A helical glutamate, held between two binder arginines in the starting model, is the most distinctive residue of this site on a Mur ligase C-terminal domain-containing protein from unclassified Euryarchaeota. The binder is a 113-residue nanobody, numbered sequentially rather than by an antibody scheme. All structures and binding outcomes are computed, and none has been tested experimentally.

Target sequence: MLIDAAHNPSGLARALPGLWQTFQGHVGAGAWRLLFGTSPQTDLEDMLRPLLERCRLSHPERVLLVAPEGGRTPGIAPEVLREVTWSSLNEPECFATVGAVVRHMRAKPMPTLVLGSLYLAGNVLTELGLDSDDDLSLLPIQG

Starting nanobody: DVQLQASGGGSVQAGGSLRLSCVASQNISRFVQTGWYRQVPGSQRERVALIVLGETKYAGSVEGRFTISRDNAKNSIYLQMNNLKPEDSAVYYCRAINNGIYWGQGTQVTVSS

Computed backbone of the complex, before any changes:
């Protein structure tokens, strides 16, 4: 699992090429999974466009959506993100809580790229810190 | 909140044309999706035409006959409907998405044979 804290449109666009190179080095030609969630954005399109282009170039096996928890504002409902991304991705799965999506990922181990929010990155690490990491490939967050 | 006002519905003979308009209360250049849905009583709303991240998508049943467009200066989304058929009769709804999903009130389109 590679976790990045990119939480605004320019941050994601700048970080994604390098993150993908690192992530692809661990995955090779194998299947991979995206976990995405973010907070309200002034320019949500500028965040989504580079993400969806990456997915079109290297199609993920699964896309999981969840709202980040514990931020100053509620995260974007995952159903909103699904409505925007459906034409470019296989039907993304929405989860009500980060705990629920982490349990799902543990039940189906797969290289997973976690993007979209500093809070989401922290939420996932917290859930993993209470349990074994043998189900996931984990890389340090670049600070 | 975003308010959407749909208009331009009406009755027309088969083969005719109508243009639907949807005016937003806020700047639509920030929206990641805008589009039109329709609903026949007793059925779910179905996608008709969308602009998603700048790319247009059409339901197969309307492709070639309907055209979606945006005018950001007028905060307006349009649906040009040509060669109308009786099966196009429905209530048409505009929808917009940014950080949330917003629906307009419907406008009735009735196509008589």

The glutamate, target E83, forms salt bridges with binder R47 (framework) and R95 (CDR3), and its backbone hydrogen-bonds to binder Q33 (CDR1). Beside it, target V84 is surrounded by binder V32, V52, L53 and I97. Replacements are all in the binder, and each mutant is compared with the parent sequence, the best design up to that point.

With V52F+G100N, the binder is expected to bind more tightly. In CDR2, the valine lies against target V84, whereas the phenylalanine meets T85. Position 100 in CDR3 only grazes target V80 before and after. Binder L53 gains contact with target R49, while binder L50 loses W86. The larger ring may fill the interface better, but the pair does not separate the two effects. Both replacements are carried forward.

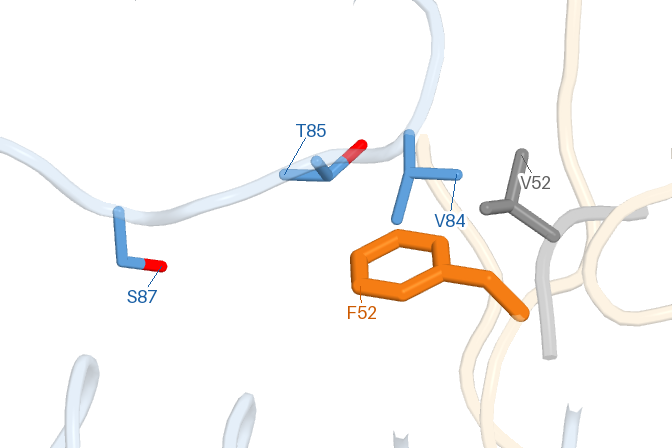
V52F near target V84, T85 and S87, with the old side chain gray, the new one orange and target residues blue. Throughout, dashed lines are the polar contacts of just the one model drawn; a bond that most other predictions lack is treated as absent in the text.

N99H is examined next, and predicted binding is diminished by it. The CDR3 asparagine contacts target P40, Q41 and I76 and hydrogen-bonds to the Q41 backbone. Histidine keeps P40 and I76 but loses Q41 altogether, although binder L50 regains target W86. The small amide probably suits the backbone of this loop better than a ring does.

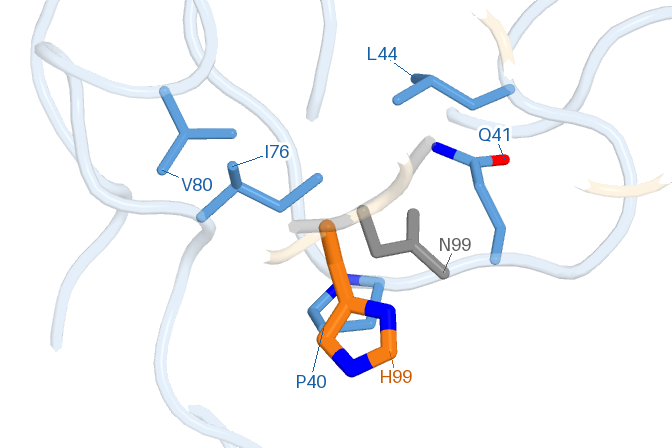
N99H with target P40, Q41 and I76.

The R30T+I101F mutant forms a weaker modelled complex than the parent sequence. In CDR1, R30 has a salt bridge to target D43, and threonine has no lasting contact. In CDR3, phenylalanine covers target V80 and E83 just as isoleucine does, and binder L50 again reaches W86. The lost charge pair is a plausible cause, though the added bulk may also contribute.

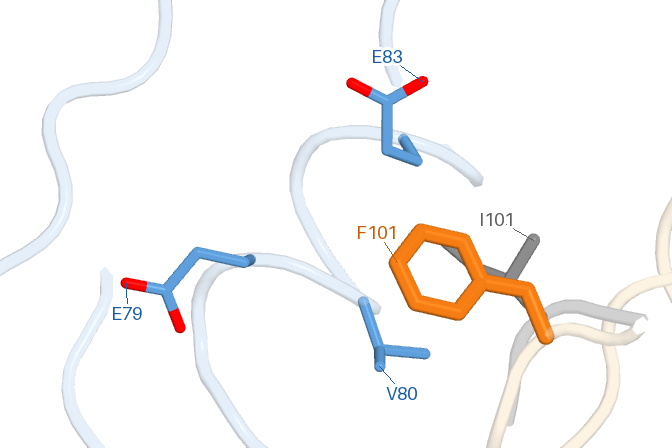
I101F with target E79, V80 and E83.

With R95K+N99A, the binder is expected to bind far less tightly. Lysine preserves the salt bridge to target E83, while alanine, like histidine, retains P40 and I76 but gives up Q41 and its hydrogen bond. That loss is the visible defect, yet lysine may also be a poorer partner for the carboxylate than the forked arginine.

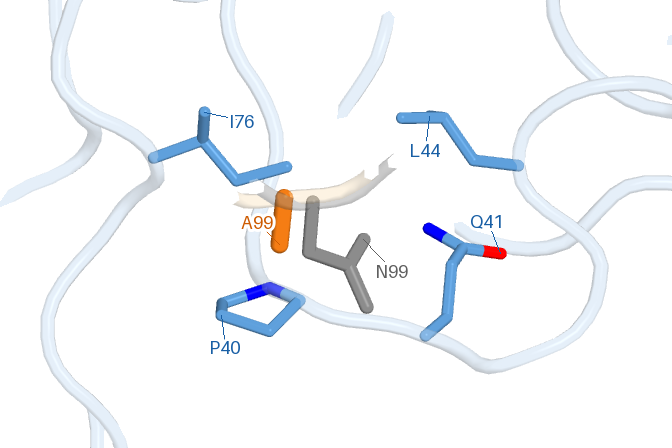
N99A with target P40, Q41 and I76.

For Q33L+N98M, predicted binding is greatly diminished. In the parent sequence, Q33 hydrogen-bonds to target T85 and the E83 backbone, while N98 in CDR3 only brushes L44 and V80. The mutant cannot be placed reliably on the target, so its contacts are unknown. A leucine side chain cannot make the glutamine's hydrogen bonds, which offers one possible explanation.

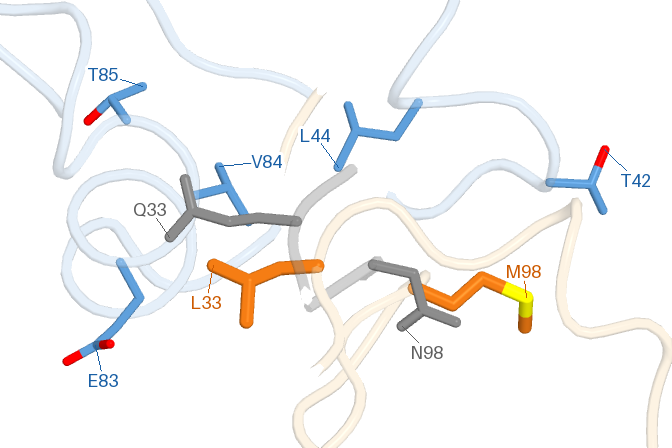
Q33L+N98M with target L44, E83, V84 and T85.

The complex with Q33T+F52Y is computed to be much weaker than that of the parent sequence. Threonine loses both hydrogen bonds of Q33 and only skims target V84. Tyrosine exchanges the ring's contact with target T85 for a hydrogen bond to S87. Threonine is polar but probably too short to stand in for glutamine, although either replacement could be responsible.

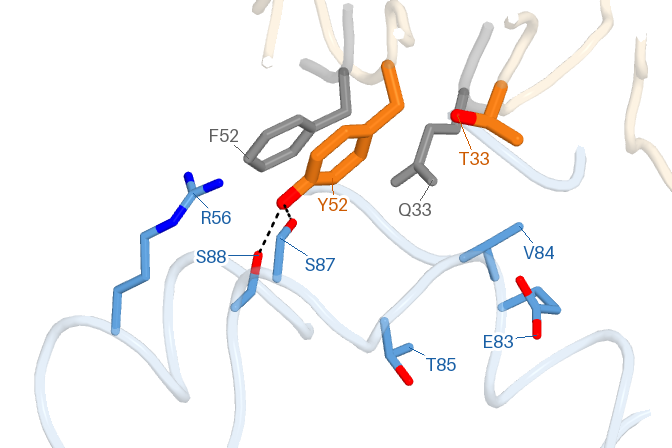
Q33T+F52Y with target E83, V84, T85 and S87.

With V32A+L53M, the binder is expected to bind more tightly. In CDR1, alanine keeps target L44 and E45 but gives up the valine's contacts with L48 and V84. In CDR2, methionine keeps target E45 and R49 but not L52. Meanwhile, binder Q33 settles against V84 and binder L50 recovers W86. A smaller residue beside a more flexible one may let the neighbours seat better, and both enter the parent sequence.

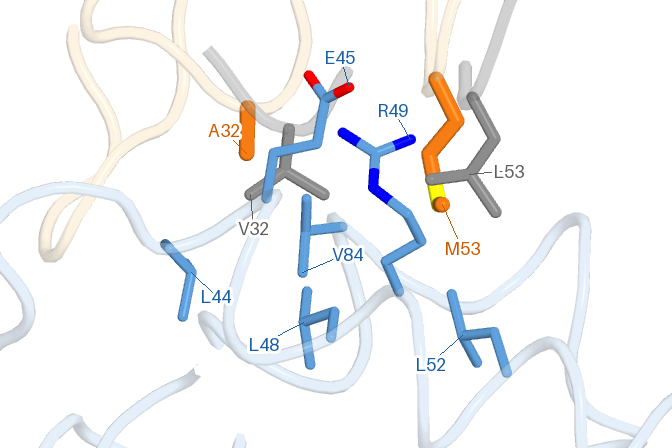
V32A+L53M with target L44, E45, L48, R49, L52 and V84.

When K57H is introduced, predicted binding is enhanced. The CDR2 lysine rests against target S87, whereas histidine makes only a glancing contact with W86. These contacts do not explain the gain. H57 joins the parent sequence, in which binder F52 now lies against target L48, L52 and V84, and Q33 hydrogen-bonds to the backbone of both E83 and V84.

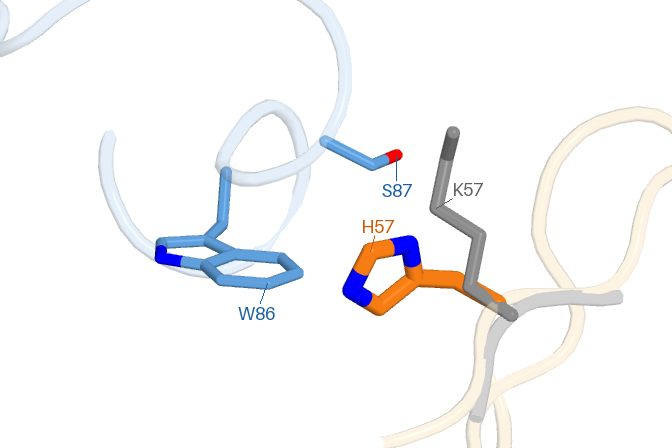
K57H with target W86 and S87.

The L50I+F52H mutant gives a far weaker modelled complex than the parent sequence. Isoleucine in CDR2 loses target W86. Histidine stays against target V84 and hydrogen-bonds to its backbone, but leaves L48 and L52. Binder Q33 loses both its interactions with V84, while binder R30 and A32 pick up T42 and V84, respectively. A polar ring seems ill suited to the leucine patch, though its effect is not isolated here.

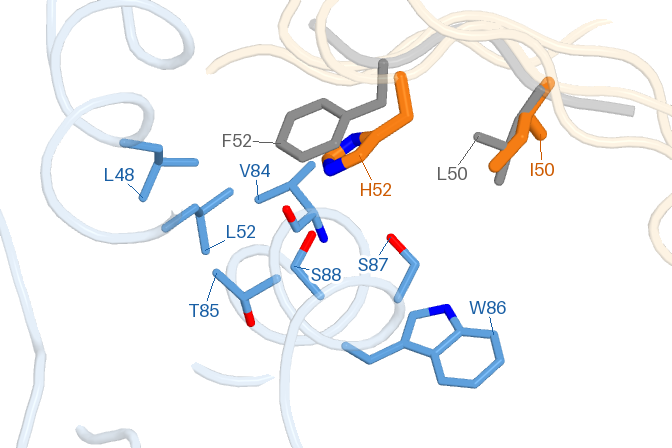
L50I+F52H with target L48, L52, V84 and W86.

With F52V, which restores the starting residue, the binder is expected to bind far less tightly. Valine reaches target V84 but neither leucine. Binder A32 shifts from target L44 to V84, and Q33 again loses its hold on V84. This single replacement shows that the phenylalanine matters in the current design, probably by spanning the hydrophobic surface between two target helices.

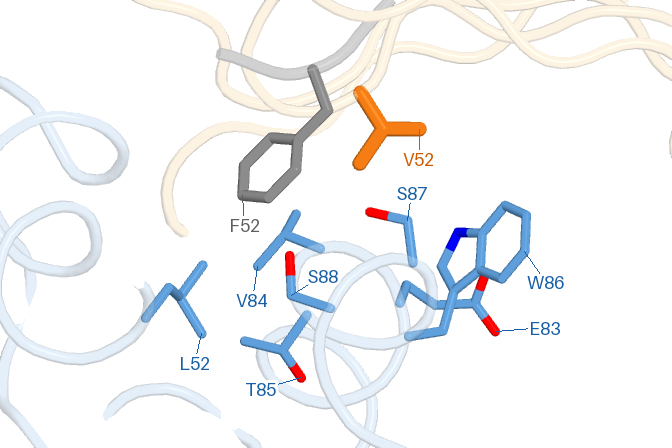
F52V with target L52, V84 and T85.

F52Y is examined alone, and predicted binding is sharply diminished by it. Tyrosine contacts target V84 and S87 and hydrogen-bonds to S88 and the V84 backbone, but abandons L48 and L52. The salt bridge from binder R47 to target E83 also disappears. The hydroxyl appears to steer the ring toward polar partners, and the new hydrogen bonds do not compensate.

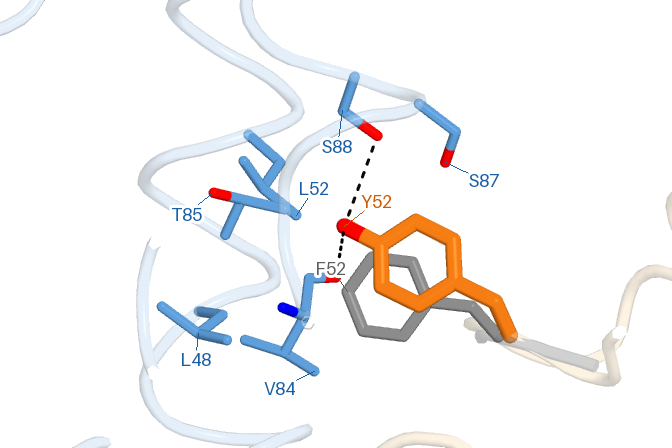
F52Y with target L48, L52, V84, S87 and S88.

The complex with I97V is predicted to be much weaker than that of the parent sequence. The CDR3 isoleucine touches target E83 and V84, while valine touches only V84, and binder Q33 no longer lies against V84. So large a penalty for removing one carbon suggests a close fit around this helix.

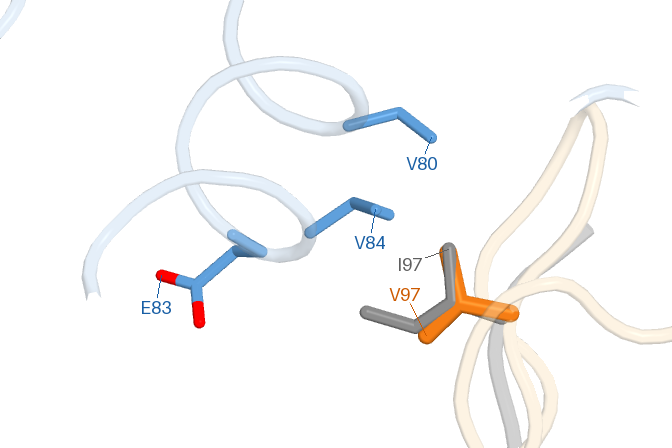
I97V with target V80, E83 and V84.

With R95G+I101L, the binder is expected to bind far less tightly. Glycine removes a salt bridge to target E83, whereas leucine retains the isoleucine's contacts with V80 and E83. Binder Q33 also loses its hydrogen bond to the V84 backbone. The missing arginine is the likelier cause, though the two replacements are not separated.

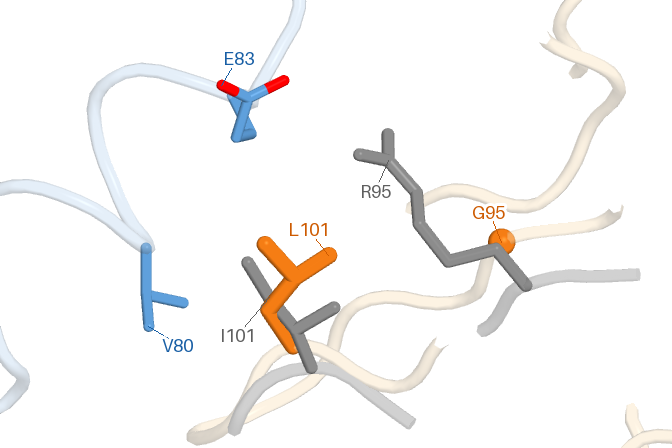
R95G+I101L with target V80 and E83.

For Q33I+I97K, predicted binding falls steeply. Isoleucine cannot reproduce the glutamine's hydrogen bonds to the backbone of target E83 and V84, and lysine brings a charge to a position that lies against V84. No dependable binding arrangement emerges, so either explanation remains tentative.

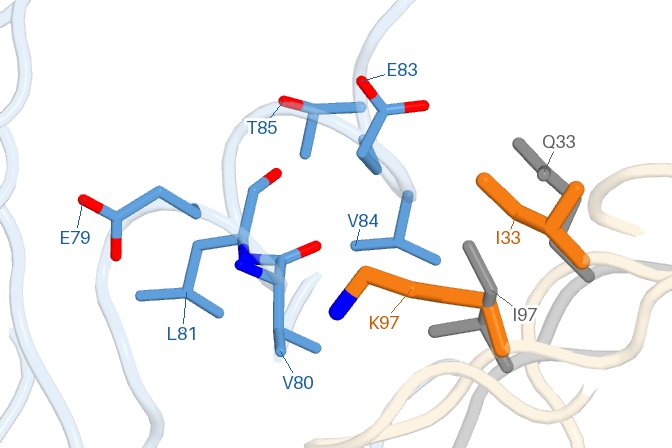
Q33I+I97K, laid onto the pose of the parent sequence, with target V80, E83 and V84.

The F52M mutant forms a much weaker modelled complex than the parent sequence. Like valine, methionine contacts target V84 but neither L48 nor L52, and binder A32 gains V84 as Q33 loses it. Hydrophobic character alone therefore seems insufficient, and the broad, rigid phenyl ring probably supplies the fit.

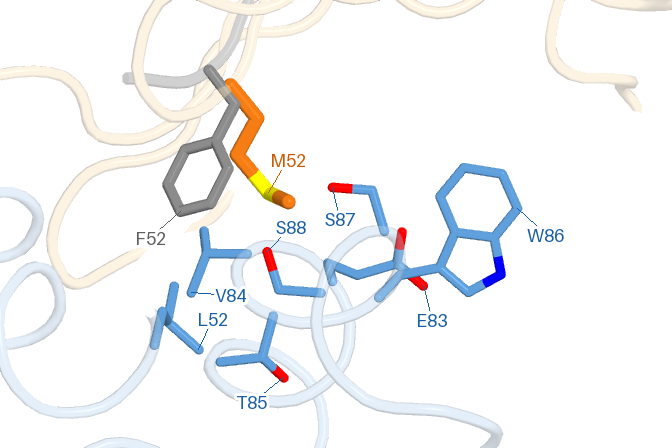
F52M with target L52, V84 and T85.

The best design carries V32A+V52F+L53M+K57H+G100N. Its interface is modelled with confidence, and it is predicted to bind far more tightly than the starting nanobody.

Final nanobody: DVQLQASGGGSVQAGGSLRLSCVASQNISRFAQTGWYRQVPGSQRERVALIFMGETHYAGSVEGRFTISRDNAKNSIYLQMNNLKPEDSAVYYCRAINNNIYWGQGTQVTVSS

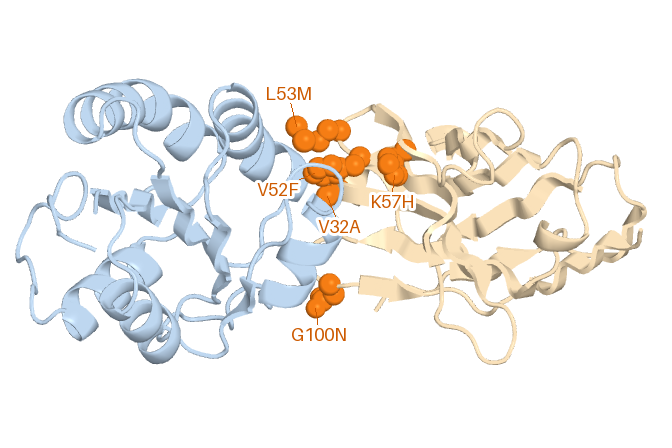
The final complex, with the target pale blue, the binder pale orange and side chains that differ from the start as orange spheres.

The predictions favor a binder that combines close nonpolar packing with a few well-placed polar groups. The patch of target L48, L52 and V84 prefers phenylalanine at binder position 52, and target E83 and V84 prefer the full length of I97. The favored polar groups are binder R47 and R95 at the E83 carboxylate, Q33 at the E83 and V84 backbone, and N99 at the Q41 backbone. Binder L50 covers target W86, and I101 covers V80. The small A32 and flexible M53 are favored as a pair, H57 helps for reasons that remain unclear, and N100 has no demonstrated benefit of its own.

The predictions disfavor polar rings or aliphatic side chains at binder position 52, a shorter residue at 97 and histidine at 99. Every mutant that replaces binder R30, Q33 or R95 also fares worse, although each carries a second replacement that may share the blame.